The target was a TusA family sulfurtransferase from Bacillota, possibly a single domain of the full protein. Proteins of this family are small sulfur carriers.

Target sequence: MREIDARGLSCPEPVMQVNMALKAFPGEELKILVSEAHSYHNVEDLLKDKKIAYEGKELEEHYEIIARP

Starting design, a 93-residue minibinder: SRRREADAIIRLAERSAALYQRILEARREGSPEYPRLVDELAAAQRELQRLKRRSPRAYEEARERVAGNDEVLIYIAADEEDQEQFIDSLRAQ

In silico complex, binder last:
């Protein structure tokens, strides 16, 4: 599992980091960390558009998404 | 040669990762260097993409040689569209 730490980045930077990671690590599970709710939702939208299964959750100070390509 | 081209790809990707860290610092500090640093990243990434198009075998060698370095690999693997969107987002800041 690869960790993509995009906390502290503003939209659209987190989505772009995830998109680049999907190409760097094809078929690998990604753990994605974002600080803002709109970044979280934009990453969800990217994964849905690409038909990638994922599970997301809100933690105390950030959001986490586990993407399973 | 393929080896020399792979060396250049790796060097440009390493430079890109280092430039991004400097960009984040410059943004946090409000440094007047921010636009120059973004331009340097764009230039490094344009040259990296040119080398990838010219030598797919050098690209594959570069990927294998940096497989243990996730940040560097991300810059090598990114395509031109991903790059352009990333640079555009930095310039909009």
């Amino acid at each position: 599992m690869r960790e993509i730490d995009a906390r502290g980045l503003s939209c659209p930077e987190p989505v772009m980091q995830v998109n680049m990671a999907l190409k760097a690590f094809p078929g690998e599970e990604l753990k994605i960390l974002v600080s803002e709710a709109h970044s979280y939702h934009n990453v969800e939208d990217l994964l849905k558009d690409k038909k990638i299964a994922y599970e997301g959750k809100e933690l105390e100070e950030h959001y986490e998404i586990i993407a399973r390509p | 040669s393929r080896r020399r081209e792979a060396d250049a790809i790796i060097r440009l990707a390493e430079r890109s990762a280092a430039l991004y860290q400097r960009i984040l610092e410059a943004r946090r500090e409000g440094s007047p260097e921010y636009p120059r640093l973004v331009d340097e990243l764009a230039a490094a990434q344009r040259e990296l993409q040119r080398l990838k198009r010219r030598s797919p075998r050098a690209y594959e060698e570069a990927r294998e040689r940096v497989a243990g370095n996730d940040e560097v690999l991300i810059y090598i693997a990114a395509d031109e569209e991903d790059q352009e969107q990333f640079i555009d987002s930095l310039r909009a800041q």

The site lay mainly along a target helix, which presented nonpolar Met16, Met20, Ala21 and Ala24 alongside Glu13, Gln17, Asn19 and Lys23. Leu9, Pro12 and Phe25 sat in the flanking loops, and Arg2, Glu3 and Ile4 in a nearby strand. The starting binder met this surface chiefly with helices 4 and 5, while helices 1 and 3 each reached it with an arginine.

All structures were computed, and each effect described here came from a model's assessment of the predicted interface, not from a measurement. Every variant was made from the incumbent, the best design up to that point, and compared with it.

## Variant 1: Glu25Arg

Glu25Arg was predicted to leave the stability of the complex about unchanged. This position in binder helix 1 made no steady contact with the target as either glutamate or arginine, so the reversed charge apparently had no partner to attract or repel. The starting design remained the incumbent.

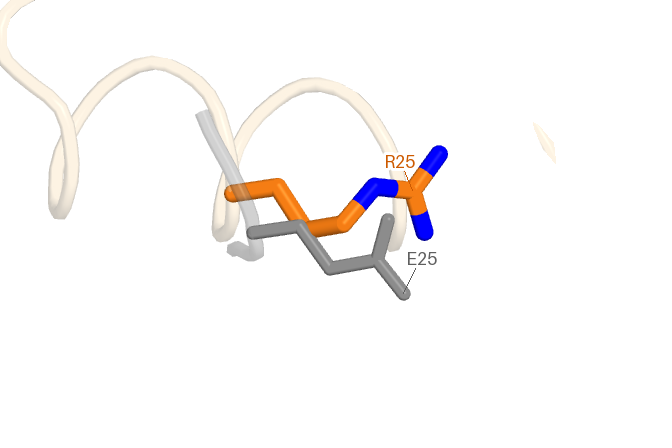
Glu25Arg, with no target residue near enough to draw; close-ups show the old side chain in gray, the new one in orange and any target residues in blue. Each close-up shows one of several predicted models, with close polar atoms joined by dashes; the discussion ignores those that don't recur across predictions.

## Variant 2: Glu33Asp

Glu33Asp had no appreciable predicted effect on the complex. The swap shortened an acidic side chain in binder helix 2 while keeping its charge, and neither version engaged the target. It was not carried forward.

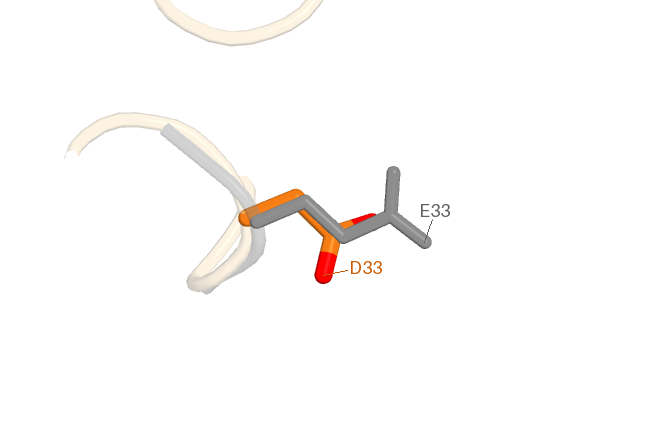
Glu33Asp, with no target residue close enough to appear.

## Variant 3: Arg27Val+Leu90Arg

Arg27Val+Leu90Arg was predicted to destabilize the complex severely, and the model could not place the binder with confidence. In the incumbent, Arg27 of helix 1 formed a salt bridge with target Glu13, while Leu90 of helix 5 only grazed that residue. Valine cannot form a salt bridge, and an arginine at 90 evidently did not compensate. The lost charge pair was a plausible cause, but the swaps were not tested separately. Both were dropped.

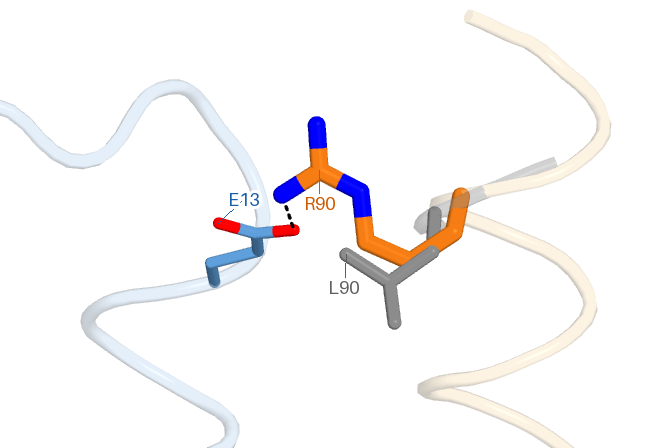
Leu90Arg, shown with target Glu13.

## Variant 4: Ala77Val

Ala77Val was predicted to destabilize the complex. Ala77, in binder helix 4, had rested against target Ala24, a pairing of small side chains that lets two helices approach closely. Valine branches right next to the backbone and may have been too bulky for that gap, although the variant's pose was too uncertain to show this. Alanine stayed.

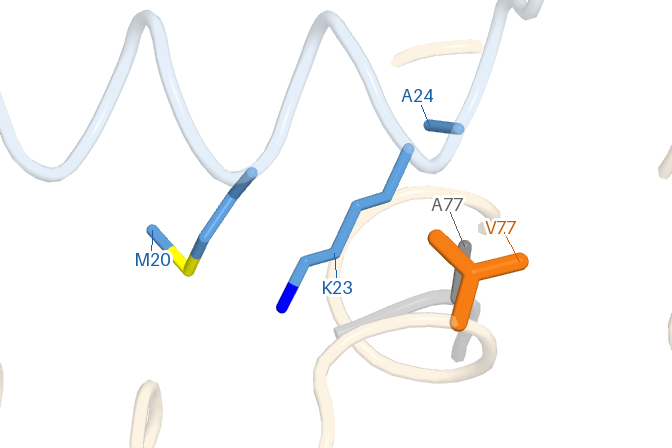
Ala77Val, shown with target Met20, Lys23 and Ala24.

## Variant 5: Ala67Lys+Ser89His

Together, Ala67Lys+Ser89His were predicted to stabilize the complex. Binder position 67, in the loop before helix 4, only brushed target Arg2 before and after. In helix 5, Ser89 had touched just target Pro12, whereas His89 lay against Pro12, Glu13 and Met16 and hydrogen-bonded to Glu13. Elsewhere, binder Ile74 lost its contact with target Met20.

Histidine offers a flat ring for packing and nitrogens for hydrogen bonding, which suits a patch where nonpolar residues border an acid. That made it the likelier contributor, though neither swap was tested alone. The pair became part of the new incumbent.

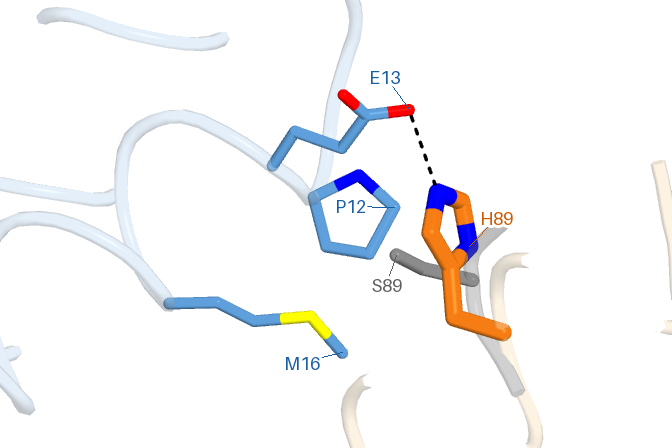
Ser89His, shown with target Pro12, Glu13 and Met16.

## Variant 6: Asp70Thr

Asp70Thr was predicted to make the complex more stable. Asp70, in binder helix 4, had packed against target Arg2 and Phe25 and formed a salt bridge with Arg2. Thr70 replaced the bridge with a hydrogen bond and still lay against Phe25. Binder Lys67 also gained a backbone hydrogen bond to target Arg2, while binder Ile74 lost touch with target Ala24.

Threonine, with a hydroxyl and a methyl group, may have suited this boundary between an arginine and an aromatic ring better than a carboxylate, which is costly to shield from water. The swap was carried forward.

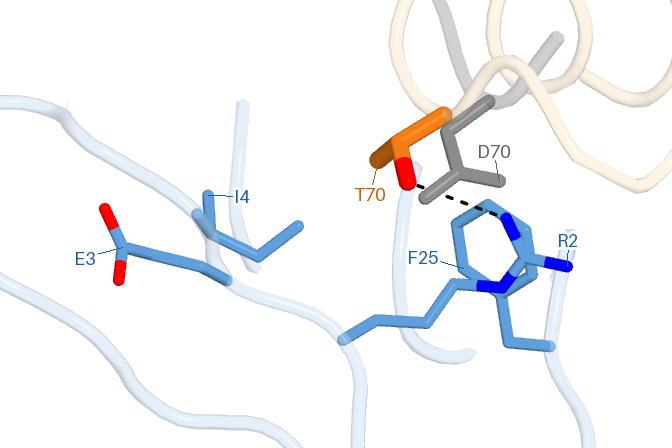
Asp70Thr, shown with target Arg2, Glu3, Ile4 and Phe25.

## Variant 7: Asp82Asn

A large destabilization of the complex was predicted for Asp82Asn, with no reliable binding arrangement. Asp82, in binder helix 5, had formed a hydrogen bond with target Asn19 and a salt bridge with target Lys23. Asparagine is nearly the same size and can still hydrogen-bond, but it is neutral. The result therefore suggested that the negative charge facing Lys23 mattered. The incumbent kept its aspartate.

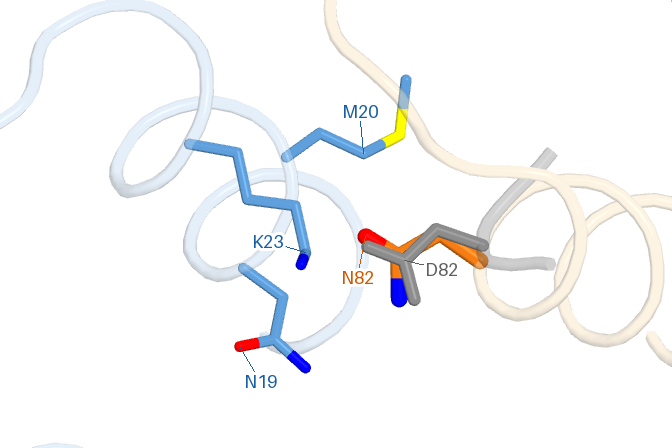
Asp82Asn, shown with target Asn19, Met20 and Lys23.

## Variant 8: Leu73Lys+Asp82Asn

Leu73Lys+Asp82Asn was predicted to destabilize the complex heavily, and the binder's placement was again uncertain. Leu73 of helix 4 had packed against target Phe25, so lysine brought a charge to a nonpolar contact, while Asn82 again removed the charge opposite target Lys23. Because Asp82Asn had been so damaging alone, this variant said little about position 73 except that lysine offered no rescue. Neither swap was kept.

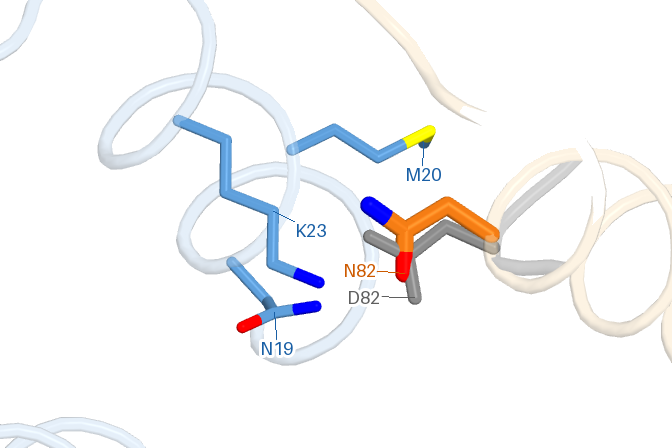
Asp82Asn with target Asn19, Met20 and Lys23, the variant superimposed on the earlier design's pose.

## Variant 9: Arg27Lys+Arg63Gln

Arg27Lys+Arg63Gln was predicted to leave the complex far less stable. Binder Lys27 preserved the salt bridge with target Glu13. In helix 3, Arg63 had hydrogen-bonded to the backbone of target Ala24, but Gln63 made no lasting contact. Binder Ile74 also shifted from target Phe25 to Met20, and binder Asp79 lost its salt bridge with target Lys23.

Arginine is long and positively charged, a good match for the exposed carbonyls at the end of a helix, which glutamine may have been too short to reach. This pointed toward position 63, without clearing Lys27 of a share. The incumbent stood.

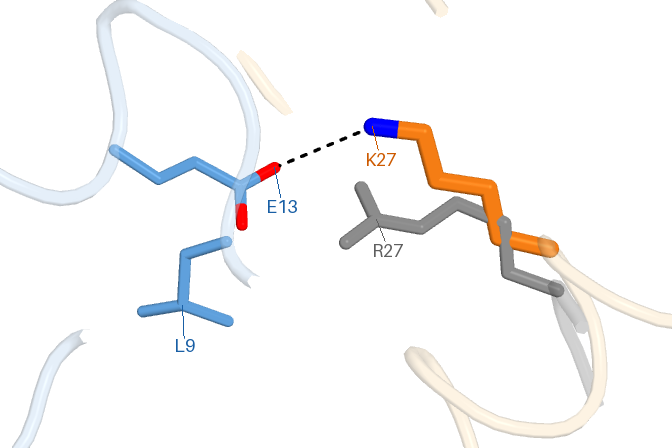
Arg27Lys, shown with target Leu9 and Glu13.

## Variant 10: Ser16Ala

With Ser16Ala, the predicted stability of the complex stayed about level. The swap removed a hydroxyl from binder helix 1, at a position where neither residue had a steady target contact. It was not adopted.

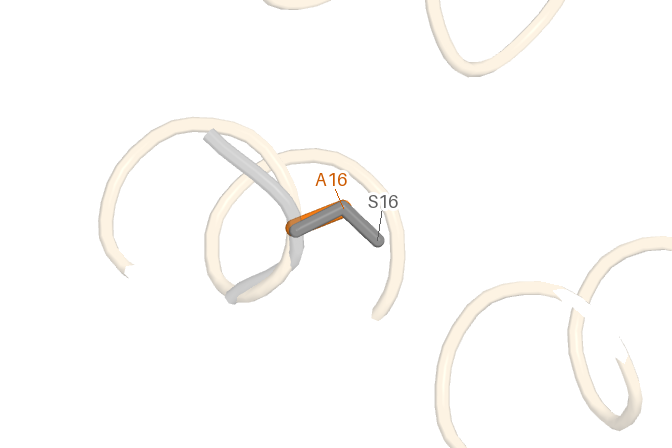
Ser16Ala, with no target residue within drawing range.

## Variant 11: Gly68Glu

Gly68Glu was predicted to stabilize the complex. Gly68, in the binder loop before helix 4, had only skimmed target Arg2, and Glu68 had no steady target contact at all. Farther away, binder Asp82 gained packing against target Met20, and the salt bridge between binder Asp79 and target Lys23 disappeared.

These contacts did not clearly explain the gain. Replacing glycine could have stiffened the loop, or the added charge could have weakly attracted target Arg2, but both ideas were conjecture. This variant became the incumbent.

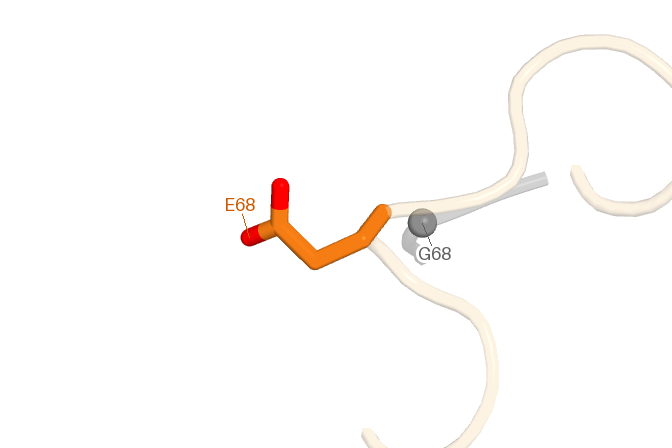
Gly68Glu, with no target residue close enough to be shown.

## Variant 12: Ala77Arg

Ala77Arg was predicted to destabilize the complex greatly. Binder Arg77 still packed against target Ala24 and added a hydrogen bond to its backbone, and binder Tyr20 gained a hydrogen bond to target Glu13. However, binder Thr70 lost its hydrogen bond to target Arg2, binder Ile74 left target Ala21, and binder Phe86 left target Glu13.

Losses spread so widely suggested that the large side chain had shifted the whole binder. Taken with the valine result, this implied little room at position 77, even for a residue that made a new bond. Alanine was retained.

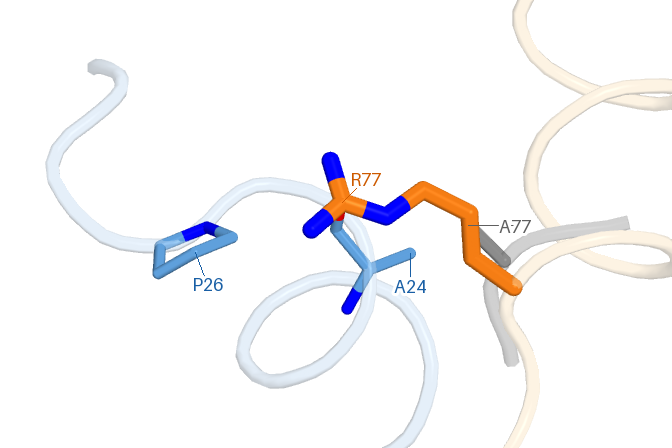
Ala77Arg, shown with target Ala24 and Pro26.

## Variant 13: Lys67Ala+Tyr75His

The prediction for Lys67Ala+Tyr75His was a more stable complex. Binder position 67, now back to its original alanine, kept its backbone hydrogen bond to target Arg2, so that bond did not need lysine. Position 75, in binder helix 4, had no steady target contact as tyrosine or histidine.

Removing a positive charge near target Arg2 might have helped, but the contacts offered no explanation and the two effects could not be separated. Both swaps went into the incumbent.

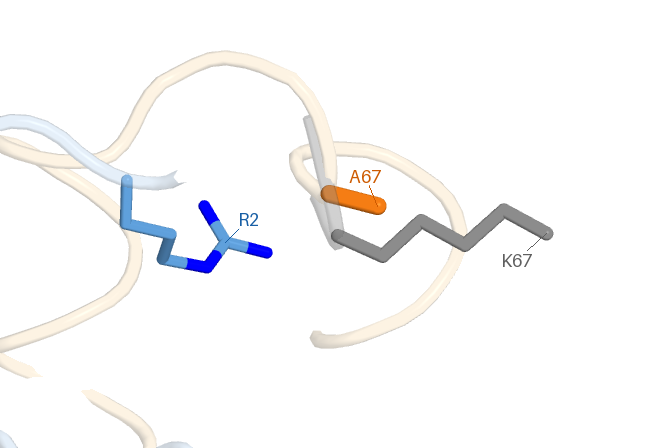
Lys67Ala, shown with target Arg2.

## Variant 14: Arg3Glu+Gln85Ala

Arg3Glu+Gln85Ala was predicted neither to stabilize nor to destabilize the complex appreciably. Position 3, in binder helix 1, did not engage the target with either charge. Gln85 of helix 5 by then only brushed target Met16, as did Ala85, so trimming it apparently cost little. The incumbent was unchanged.

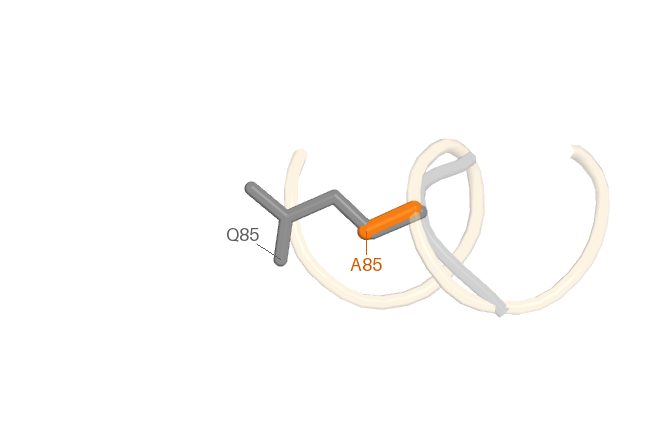
Gln85Ala, with no target residue near enough to draw.

## Variant 15: Ser16Ala

Ser16Ala, applied to the current incumbent, was predicted to destabilize the complex. Binder position 16 still had no steady target contact with either side chain, leaving the loss unexplained. The same swap had been neutral earlier, so the difference could have reflected the intervening swaps or variability in the prediction. Serine stayed.

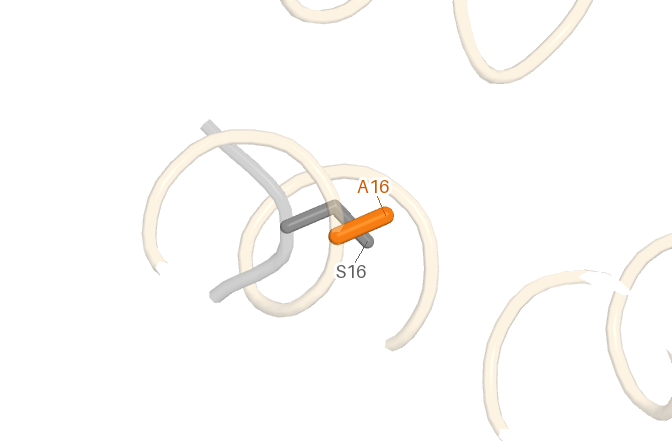
Ser16Ala, with no target residue close enough to appear.

## Variant 16: Arg3Glu

On its own, Arg3Glu made little difference to the predicted stability of the complex. Neither side chain at this binder position made steady contact with the target. The result agreed with variant 14 and suggested that Gln85Ala had also been roughly neutral there. The swap was not kept.

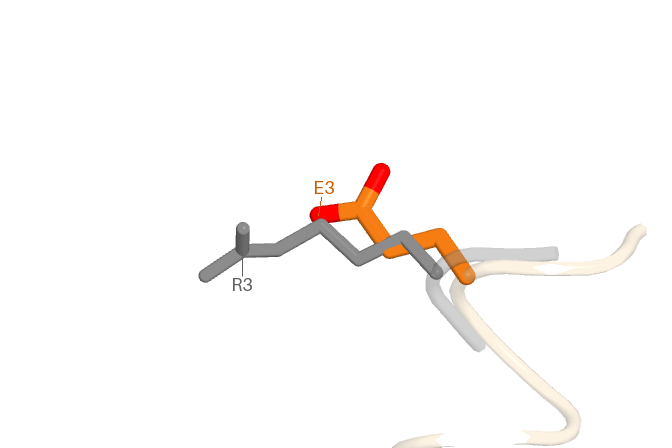
Arg3Glu, with no target residue within drawing range.

## The final design and what the target favored

The best design overall was variant 13, which differed from the start by Gly68Glu+Asp70Thr+Tyr75His+Ser89His. It was predicted to form a far more stable complex than the starting design, and its interface was modelled with confidence.

Final sequence: SRRREADAIIRLAERSAALYQRILEARREGSPEYPRLVDELAAAQRELQRLKRRSPRAYEEARERVAENTEVLIHIAADEEDQEQFIDHLRAQ

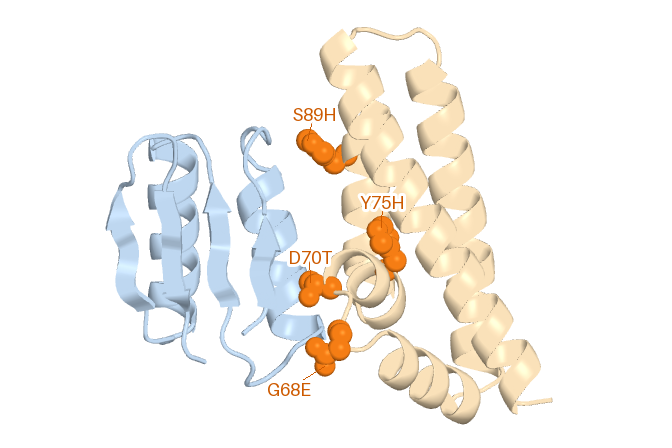
The final complex, with the target in pale blue, the binder in pale orange and side chains that differ from the start as orange spheres.

The predictions favored a nonpolar center on the binder, with Leu73 and Ile74 against target Phe25, Ile74 also against target Ala21, and Phe86 over target Met16 and Met20. Binder Leu24 covered target Leu9. These roles rested on modelled contacts rather than isolated swaps. Single swaps gave firmer support for a small alanine at binder position 77 opposite target Ala24, an acid at 82 opposite target Lys23, and threonine over aspartate at 70, between target Arg2 and Phe25.

Around the rim, paired swaps were consistent with a preference for histidine at binder position 89 against target Pro12, Glu13 and Met16, a positive charge at 27 for target Glu13, and arginine at 63 for the backbone of target Ala24. Glutamate at 68 was also favored, for unclear reasons. The predictions argued against enlarging binder position 77, neutralizing position 82, or giving up the rim arginines, and against assuming that an extra hydrogen bond or salt bridge outweighs a close fit.